Fitting a minibinder to a helical surface of a Dps family protein

Exposed aromatic rings flanked by charged side chains pose a double problem: a binder must cover the nonpolar surface while giving nearby charges either partners or access to water. The target here, a ferritin Dps family protein from Bacteroidota, presented such a site, with tryptophan and methionine lying among lysine, arginine and glutamate. All structures and outcomes below were computed rather than measured, so effects on binding are plausible guesses at best.

Target sequence: MNSQQDLNTKMNCLLATYQVHYQNLRAIHWNIKGNNFFELHLKYEELYTRTQVIIDDLAERILTLGITPLHRFEDYLKNSALKENATIHDGKEGMTYILSAQETILKLEREILTESADLGDEGTNGMMSDLVREKEKTNWMFAAWLGK

Starting minibinder sequence: GSLSAAEKEAKMEEMLAELERLKAEGDPDYFEKWKAWHKKYMKENGLLDQFTKEDRAKFAMQAWDIDRQ

This is the structural model for those sequences.
Amino acid sequence: MNSQQDLNTKMNCLLATYQVHYQNLRAIHWNIKGNNFFELHLKYEELYTRTQVIIDDLAERILTLGITPLHRFEDYLKNSALKENATIHDGKEGMTYILSAQETILKLEREILTESADLGDEGTNGMMSDLVREKEKTNWMFAAWLGK
Amino acid sequence: GSLSAAEKEAKMEEMLAELERLKAEGDPDYFEKWKAWHKKYMKENGLLDQFTKEDRAKFAMQAWDIDRQ
């Protein structure tokens, strides 16, 4: 039986995780080189642009739950399930990071999906359901691109 | 493979057109429905071993382009 406090803490961990992911995506967008440059440069931008929207939606949901969203870079690094990347120039390495990062994010989103359902928090549950569905779709595409 | 480049392109266009059609129907499960349809289409048309890794990467990017709308 999960408490509202545990859910609230996980929501801020998810926010922090998305913030680190957002910066990691921008970094690979900046540094992409090689044969796939034109297509991946655009696709990485689409991903971090979408991530920015998700971050804002999460922060607003956190406020709706009556808690303060984390806002300090120090707190993002401390609470994130993802770590900052080393510099990546290669398109396959960048896409491999994205697939791995989305699995890490999915793990946390699925935990929140279950816990919000247990607490009757339909708003959080619905948001997590949408985010999970979106990432499962894009992971299928990213895995296909990598030849998996 | 036995398919020509033009035949591969035509088959990919058919599969992408079905994705676009299912997405336009507005069912939130359109992509899972498309994946099931796509798997069946590939089997029924003898396509499971016709596409290279390069073909599949191109197809994935095109599917992503359709879906990002």

The 69-residue binder met the target with its second and third helices and an adjoining loop. Every mutation was made in the binder, and each variant was compared with the running best, initially the starting design.

The mutation p.Ala63Met, in the third helix, was computed to be favorable. Alanine had only grazed target Met141, whereas methionine lay against both Met141 and Trp140, probably because its long, flexible chain could reach across the gap. Elsewhere, binder Pro28 gained contact with target Arg133, and binder Trp64 lost contact with target Met141. This variant became the running best.

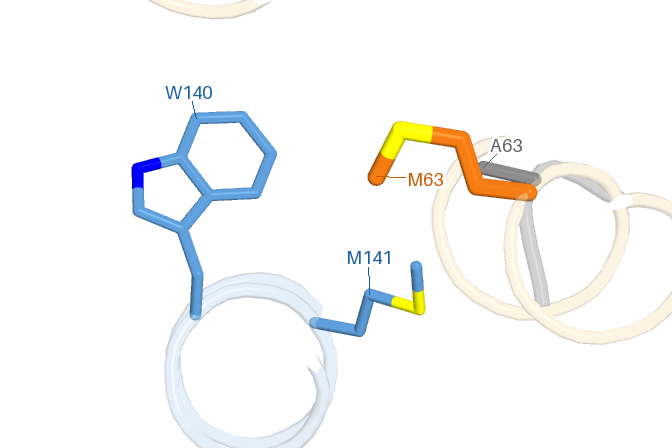
The p.Ala63Met site, with the old side chain in gray, the new one in orange, and target Trp140 and Met141 in blue. Dashes in these pictures mark polar contacts in a single prediction; the discussion ignores those that don't recur across predictions.

In the second helix, p.Phe31Gln was computed to be strongly unfavorable. Phenylalanine had rested against target Lys137, Trp140 and Met141, and with glutamine the binder could not be placed reliably. A polar amide was presumably a poor substitute for the ring on this largely nonpolar patch.

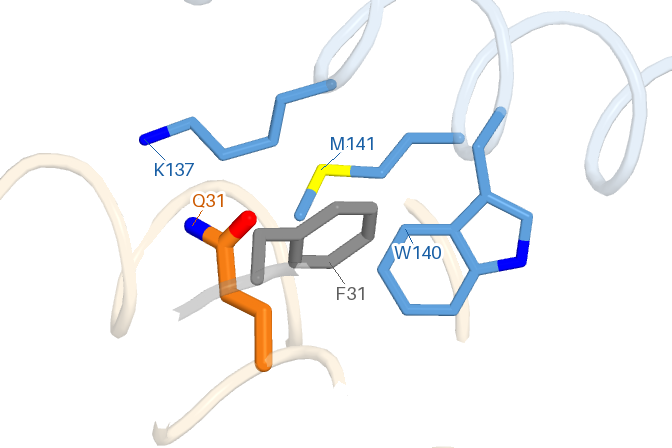
Close-up of p.Phe31Gln with target Lys137, Trp140 and Met141.

Together, p.Ala60Gly and p.Asp65Tyr in the third helix were computed to be highly unfavorable. Binder Ala60 had touched target Ala144 and Trp145, and binder Asp65 had formed a salt bridge with target Lys43. No dependable complex emerged. Glycine may have loosened the helix, and tyrosine removed a charge, but their effects could not be separated.

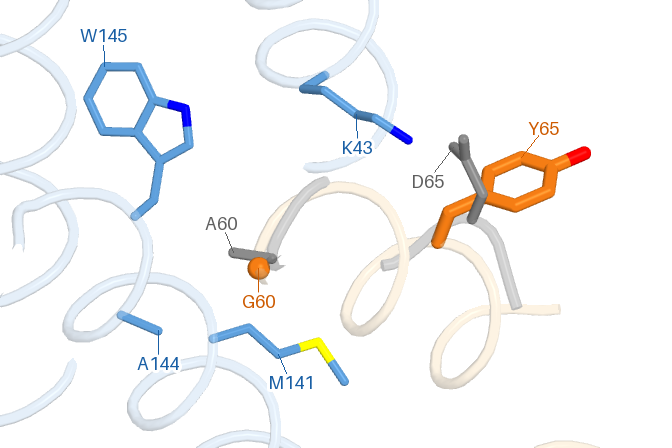
The p.Ala60Gly and p.Asp65Tyr variant laid onto the earlier pose, with target Lys43, Met141, Ala144 and Trp145.

For p.Phe31Val, the computed result was very unfavorable, and the binding arrangement became uncertain. Valine is nonpolar but short, and probably could not span target Lys137, Trp140 and Met141 as the ring had.

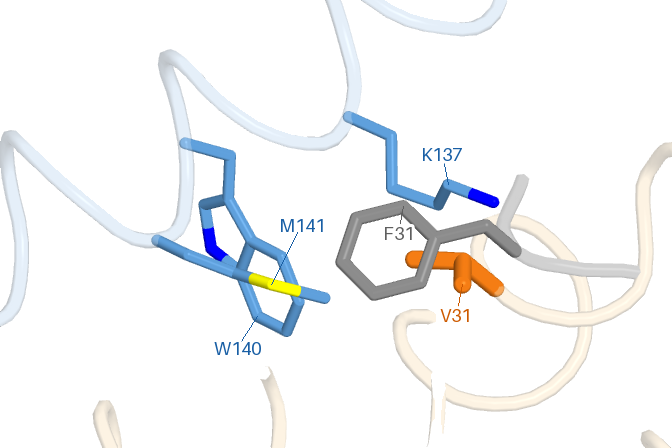
Target Lys137, Trp140 and Met141 around p.Phe31Val.

The third-helix mutation p.Met61Arg was computed to be strongly favorable. Methionine had lain against target Glu39, Lys43 and Trp145. Arginine kept only the Glu39 contact but added a salt bridge to it, suggesting that a positive charge suited this polar edge. Binder Trp64 also gained target Met141 and Trp145 while leaving Leu47. Binder Asp65 lost its bridge to target Lys43, and binder Asp67 stopped packing against target Lys137, though their charges stayed paired. The mutation was carried forward.

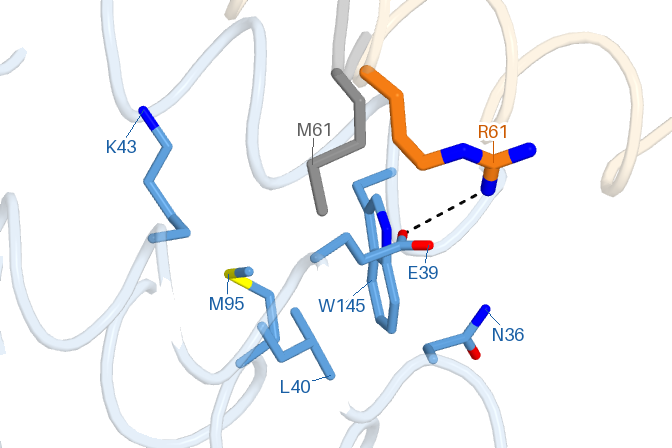
Close-up of p.Met61Arg with target residues including Glu39, Lys43 and Trp145.

Combining p.Trp34Phe in the second helix with p.Arg56Ser in the third was computed to be favorable. Phenylalanine preserved the tryptophan's contact with target Trp140. Arginine had leaned on target Gly147, whereas serine's small hydroxyl side chain hydrogen-bonded to the backbone of target Ala144. That bond may have helped, but neither mutation was tested alone. Both entered the running best.

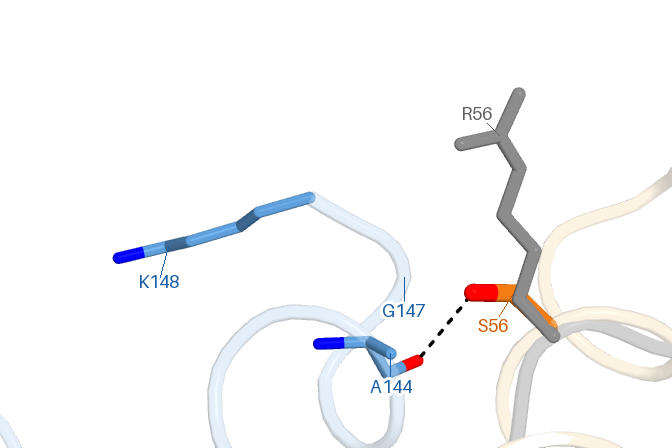
The p.Arg56Ser site beside target Ala144, Gly147 and Lys148.

Near the end of the third helix, p.Asp67Gly was computed to be markedly unfavorable. Aspartate had formed a salt bridge with target Lys137 and touched Met141. Glycine has no side chain to do either and tends to fray helices, which may explain why no trustworthy pose was found.

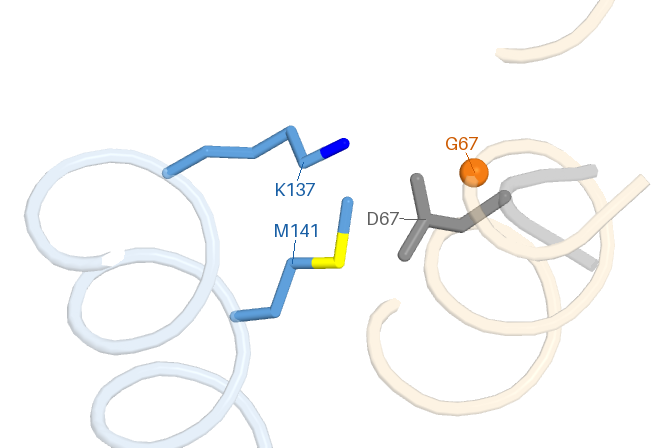
The p.Asp67Gly variant laid onto the earlier pose, with target Lys137 and Met141.

The variant carrying p.Phe31Ile was computed to be strongly unfavorable and had no well-defined placement. Although bulkier than valine, isoleucine still lacks a flat face, which target Lys137, Trp140 and Met141 seemed to prefer.

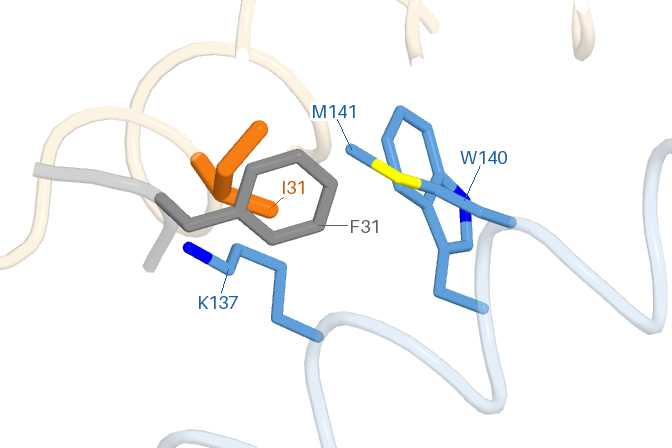
Close-up of p.Phe31Ile with target Lys137, Trp140 and Met141.

At the same position, p.Phe31Trp was computed to be unfavorable by a wide margin. Tryptophan still met target Lys137, Trp140 and Met141, and binder Phe59 gained contact with that same Trp140. However, binder Pro28 no longer packed against target Arg133, and binder Ser56 lost its hydrogen bond to target Ala144. The larger ring may have shifted the binder enough to disturb distant contacts.

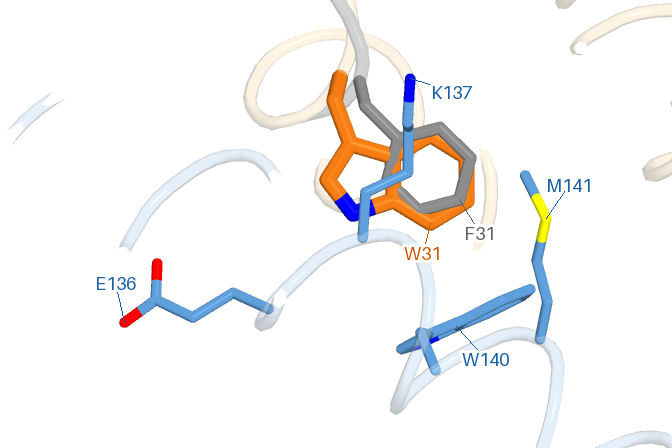
The p.Phe31Trp site with target Glu136, Lys137, Trp140 and Met141.

Pairing p.Pro28Gln in the loop with p.Lys53Leu in the third helix gave a very unfavorable computed result. Glutamine still touched target Arg133 but lacked the backbone hydrogen bond that proline had made to it, and binder Asp29 lost its salt bridge to the same arginine. Leucine retained lysine's contact with target Gly147. The losses suggested that rigid proline had organized the loop, although leucine could also have contributed to the result.

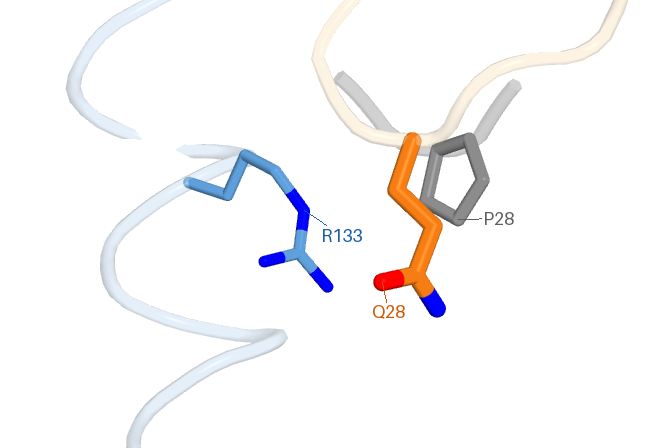
Close-up of p.Pro28Gln beside target Arg133.

The mutation p.Met63Val was computed to be highly unfavorable. Methionine had covered target Trp140 and Met141, and valine left the complex unresolved. Lost reach was an incomplete explanation, since the even smaller alanine had been tolerated. Valine branches close to the backbone, which may have strained the helix or crowded the interface.

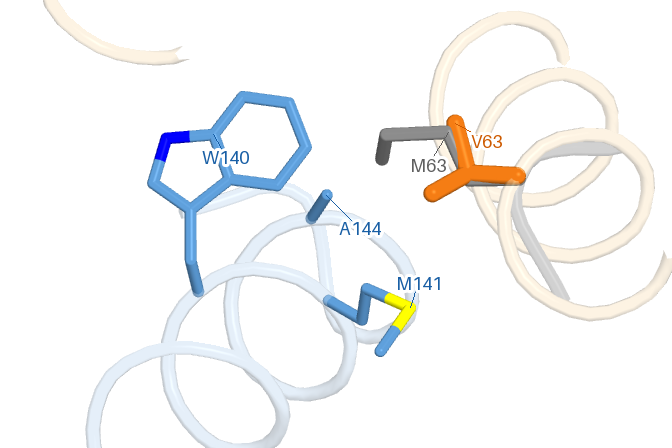
Target Trp140, Met141 and Ala144 around p.Met63Val.

With p.Phe31Leu, the computed effect was strongly unfavorable, and the binder had no reliable position. Leucine is nonpolar and comfortable in helices, so those properties alone appeared insufficient. Taken together, the substitutions here implied that target Lys137, Trp140 and Met141 suited the particular size and shape of a phenyl ring.

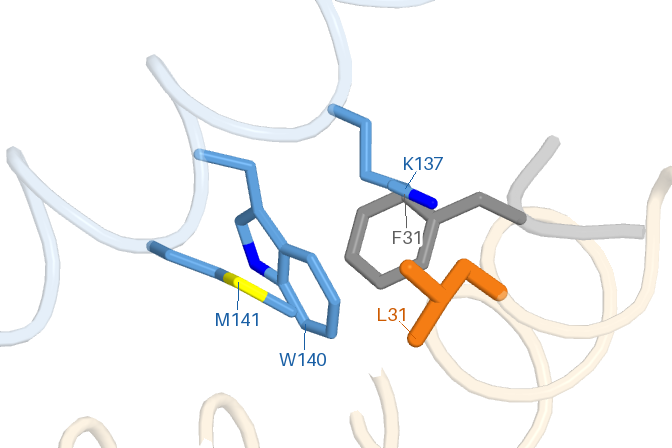
The p.Phe31Leu site with target Lys137, Trp140 and Met141.

Next door in the second helix, p.Tyr30Ala was computed to be very unfavorable. Tyrosine had hydrogen-bonded to target Lys137, while alanine made no lasting contact. Binder Asp67 gained packing against that lysine, but binder Pro28 lost its packing against target Arg133, and binder Ser56 its bond to target Ala144. Tyrosine's long polar reach may have steadied the whole arrangement.

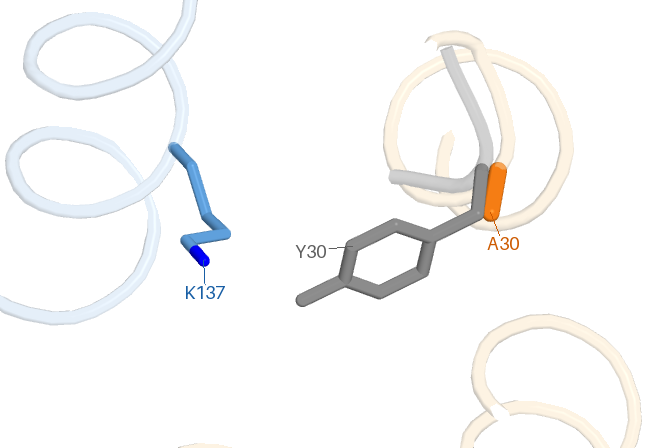
Close-up of p.Tyr30Ala beside target Lys137.

Introducing p.Ala57Trp into the third helix was computed to be sharply unfavorable. Alanine's methyl group had sat against target Trp145, and the variant yielded no credible complex. There was probably too little room for a large indole ring.

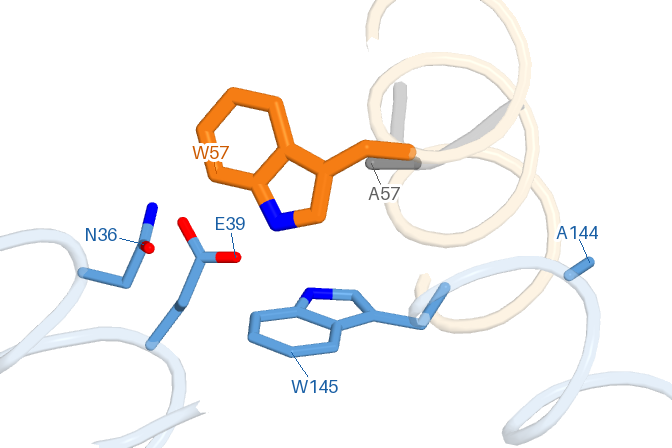
The p.Ala57Trp site with target Asn36, Glu39, Ala144 and Trp145.

A variant joining p.Lys35Phe in the second helix with p.Arg68Lys in the third was computed to be strongly unfavorable. Binder Lys35 had lain along target Trp140, and binder Arg68 had formed a salt bridge with target Glu46 despite the nearby positive charge of target Lys43. The new pose was too uncertain to interpret. Phenylalanine's bulk, lysine's shorter reach or both could have been responsible.

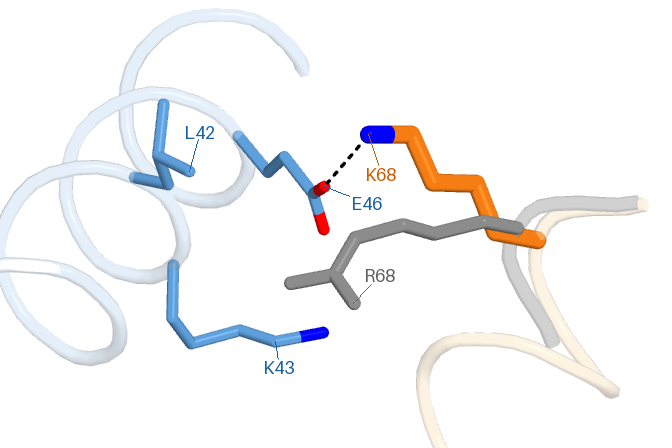
Close-up of p.Arg68Lys with target Leu42, Lys43 and Glu46.

The mutation p.Lys53Arg was computed to be roughly neutral. Arginine kept the contact with target Gly147 and also reached target Lys92, where repulsion between like charges may have offset the added packing. The running best kept its lysine.

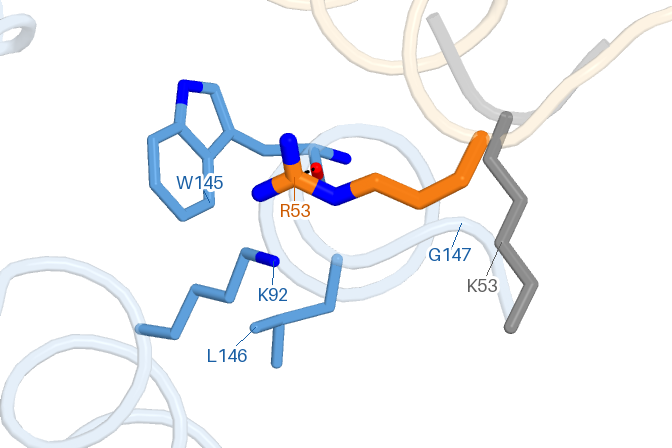
Target Lys92, Trp145, Leu146 and Gly147 around p.Lys53Arg.

In the second helix, p.Phe34Asp was computed to be highly unfavorable. Both tryptophan and phenylalanine had rested on target Trp140, but aspartate gave no convincing placement. Setting a small, charged group against that ring probably sacrificed packing and carried a cost for shedding water.

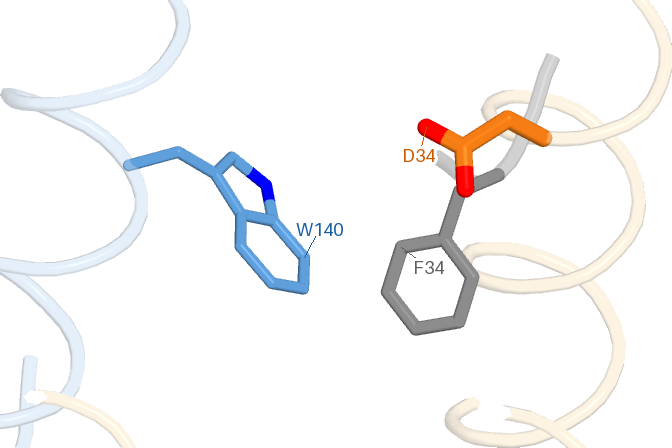
The p.Phe34Asp variant laid onto the earlier pose, with target Trp140.

The best design overall carried p.Trp34Phe, p.Arg56Ser, p.Met61Arg and p.Ala63Met. It was computed to be far more favorable than the start, and its interface was predicted with confidence.

Final sequence: GSLSAAEKEAKMEEMLAELERLKAEGDPDYFEKFKAWHKKYMKENGLLDQFTKEDSAKFARQMWDIDRQ

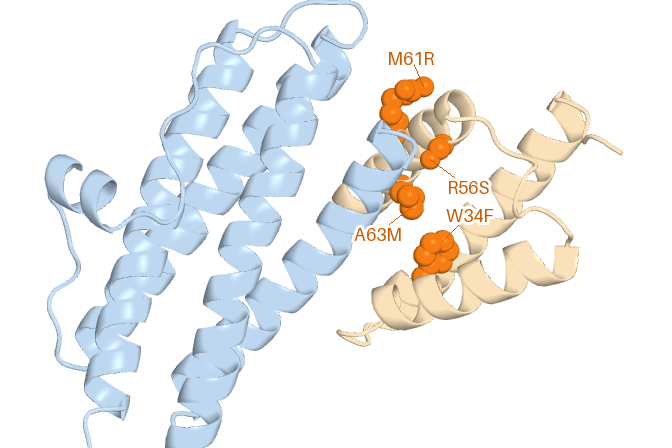
The whole final complex, with the target in pale blue, the binder in pale orange, and side chains that differ from the start as orange spheres.

The predictions favored a binder with a closely fitted nonpolar center. Around target Trp140 and Met141, that meant phenylalanine specifically at binder position 31, an aromatic ring at 34 and methionine at 63. Beside target Trp145, they favored a small side chain at binder position 57. Binder Ala60 and Trp64 also lined this surface, although the former was changed only in a pair and the latter never.

Around that center, the predictions favored complementary polar groups: binder Arg61 for target Glu39, and binder Tyr30 and Asp67 for target Lys137. Paired mutations gave weaker support for binder Ser56 at the backbone of target Ala144, binder Arg68 at target Glu46, and the binder's Pro28 loop at target Arg133. The changes they disfavored were polar or differently shaped replacements for binder Phe31, a negative charge at 34, bulk at 57, valine at 63, and removal of the side chains that held target Lys137.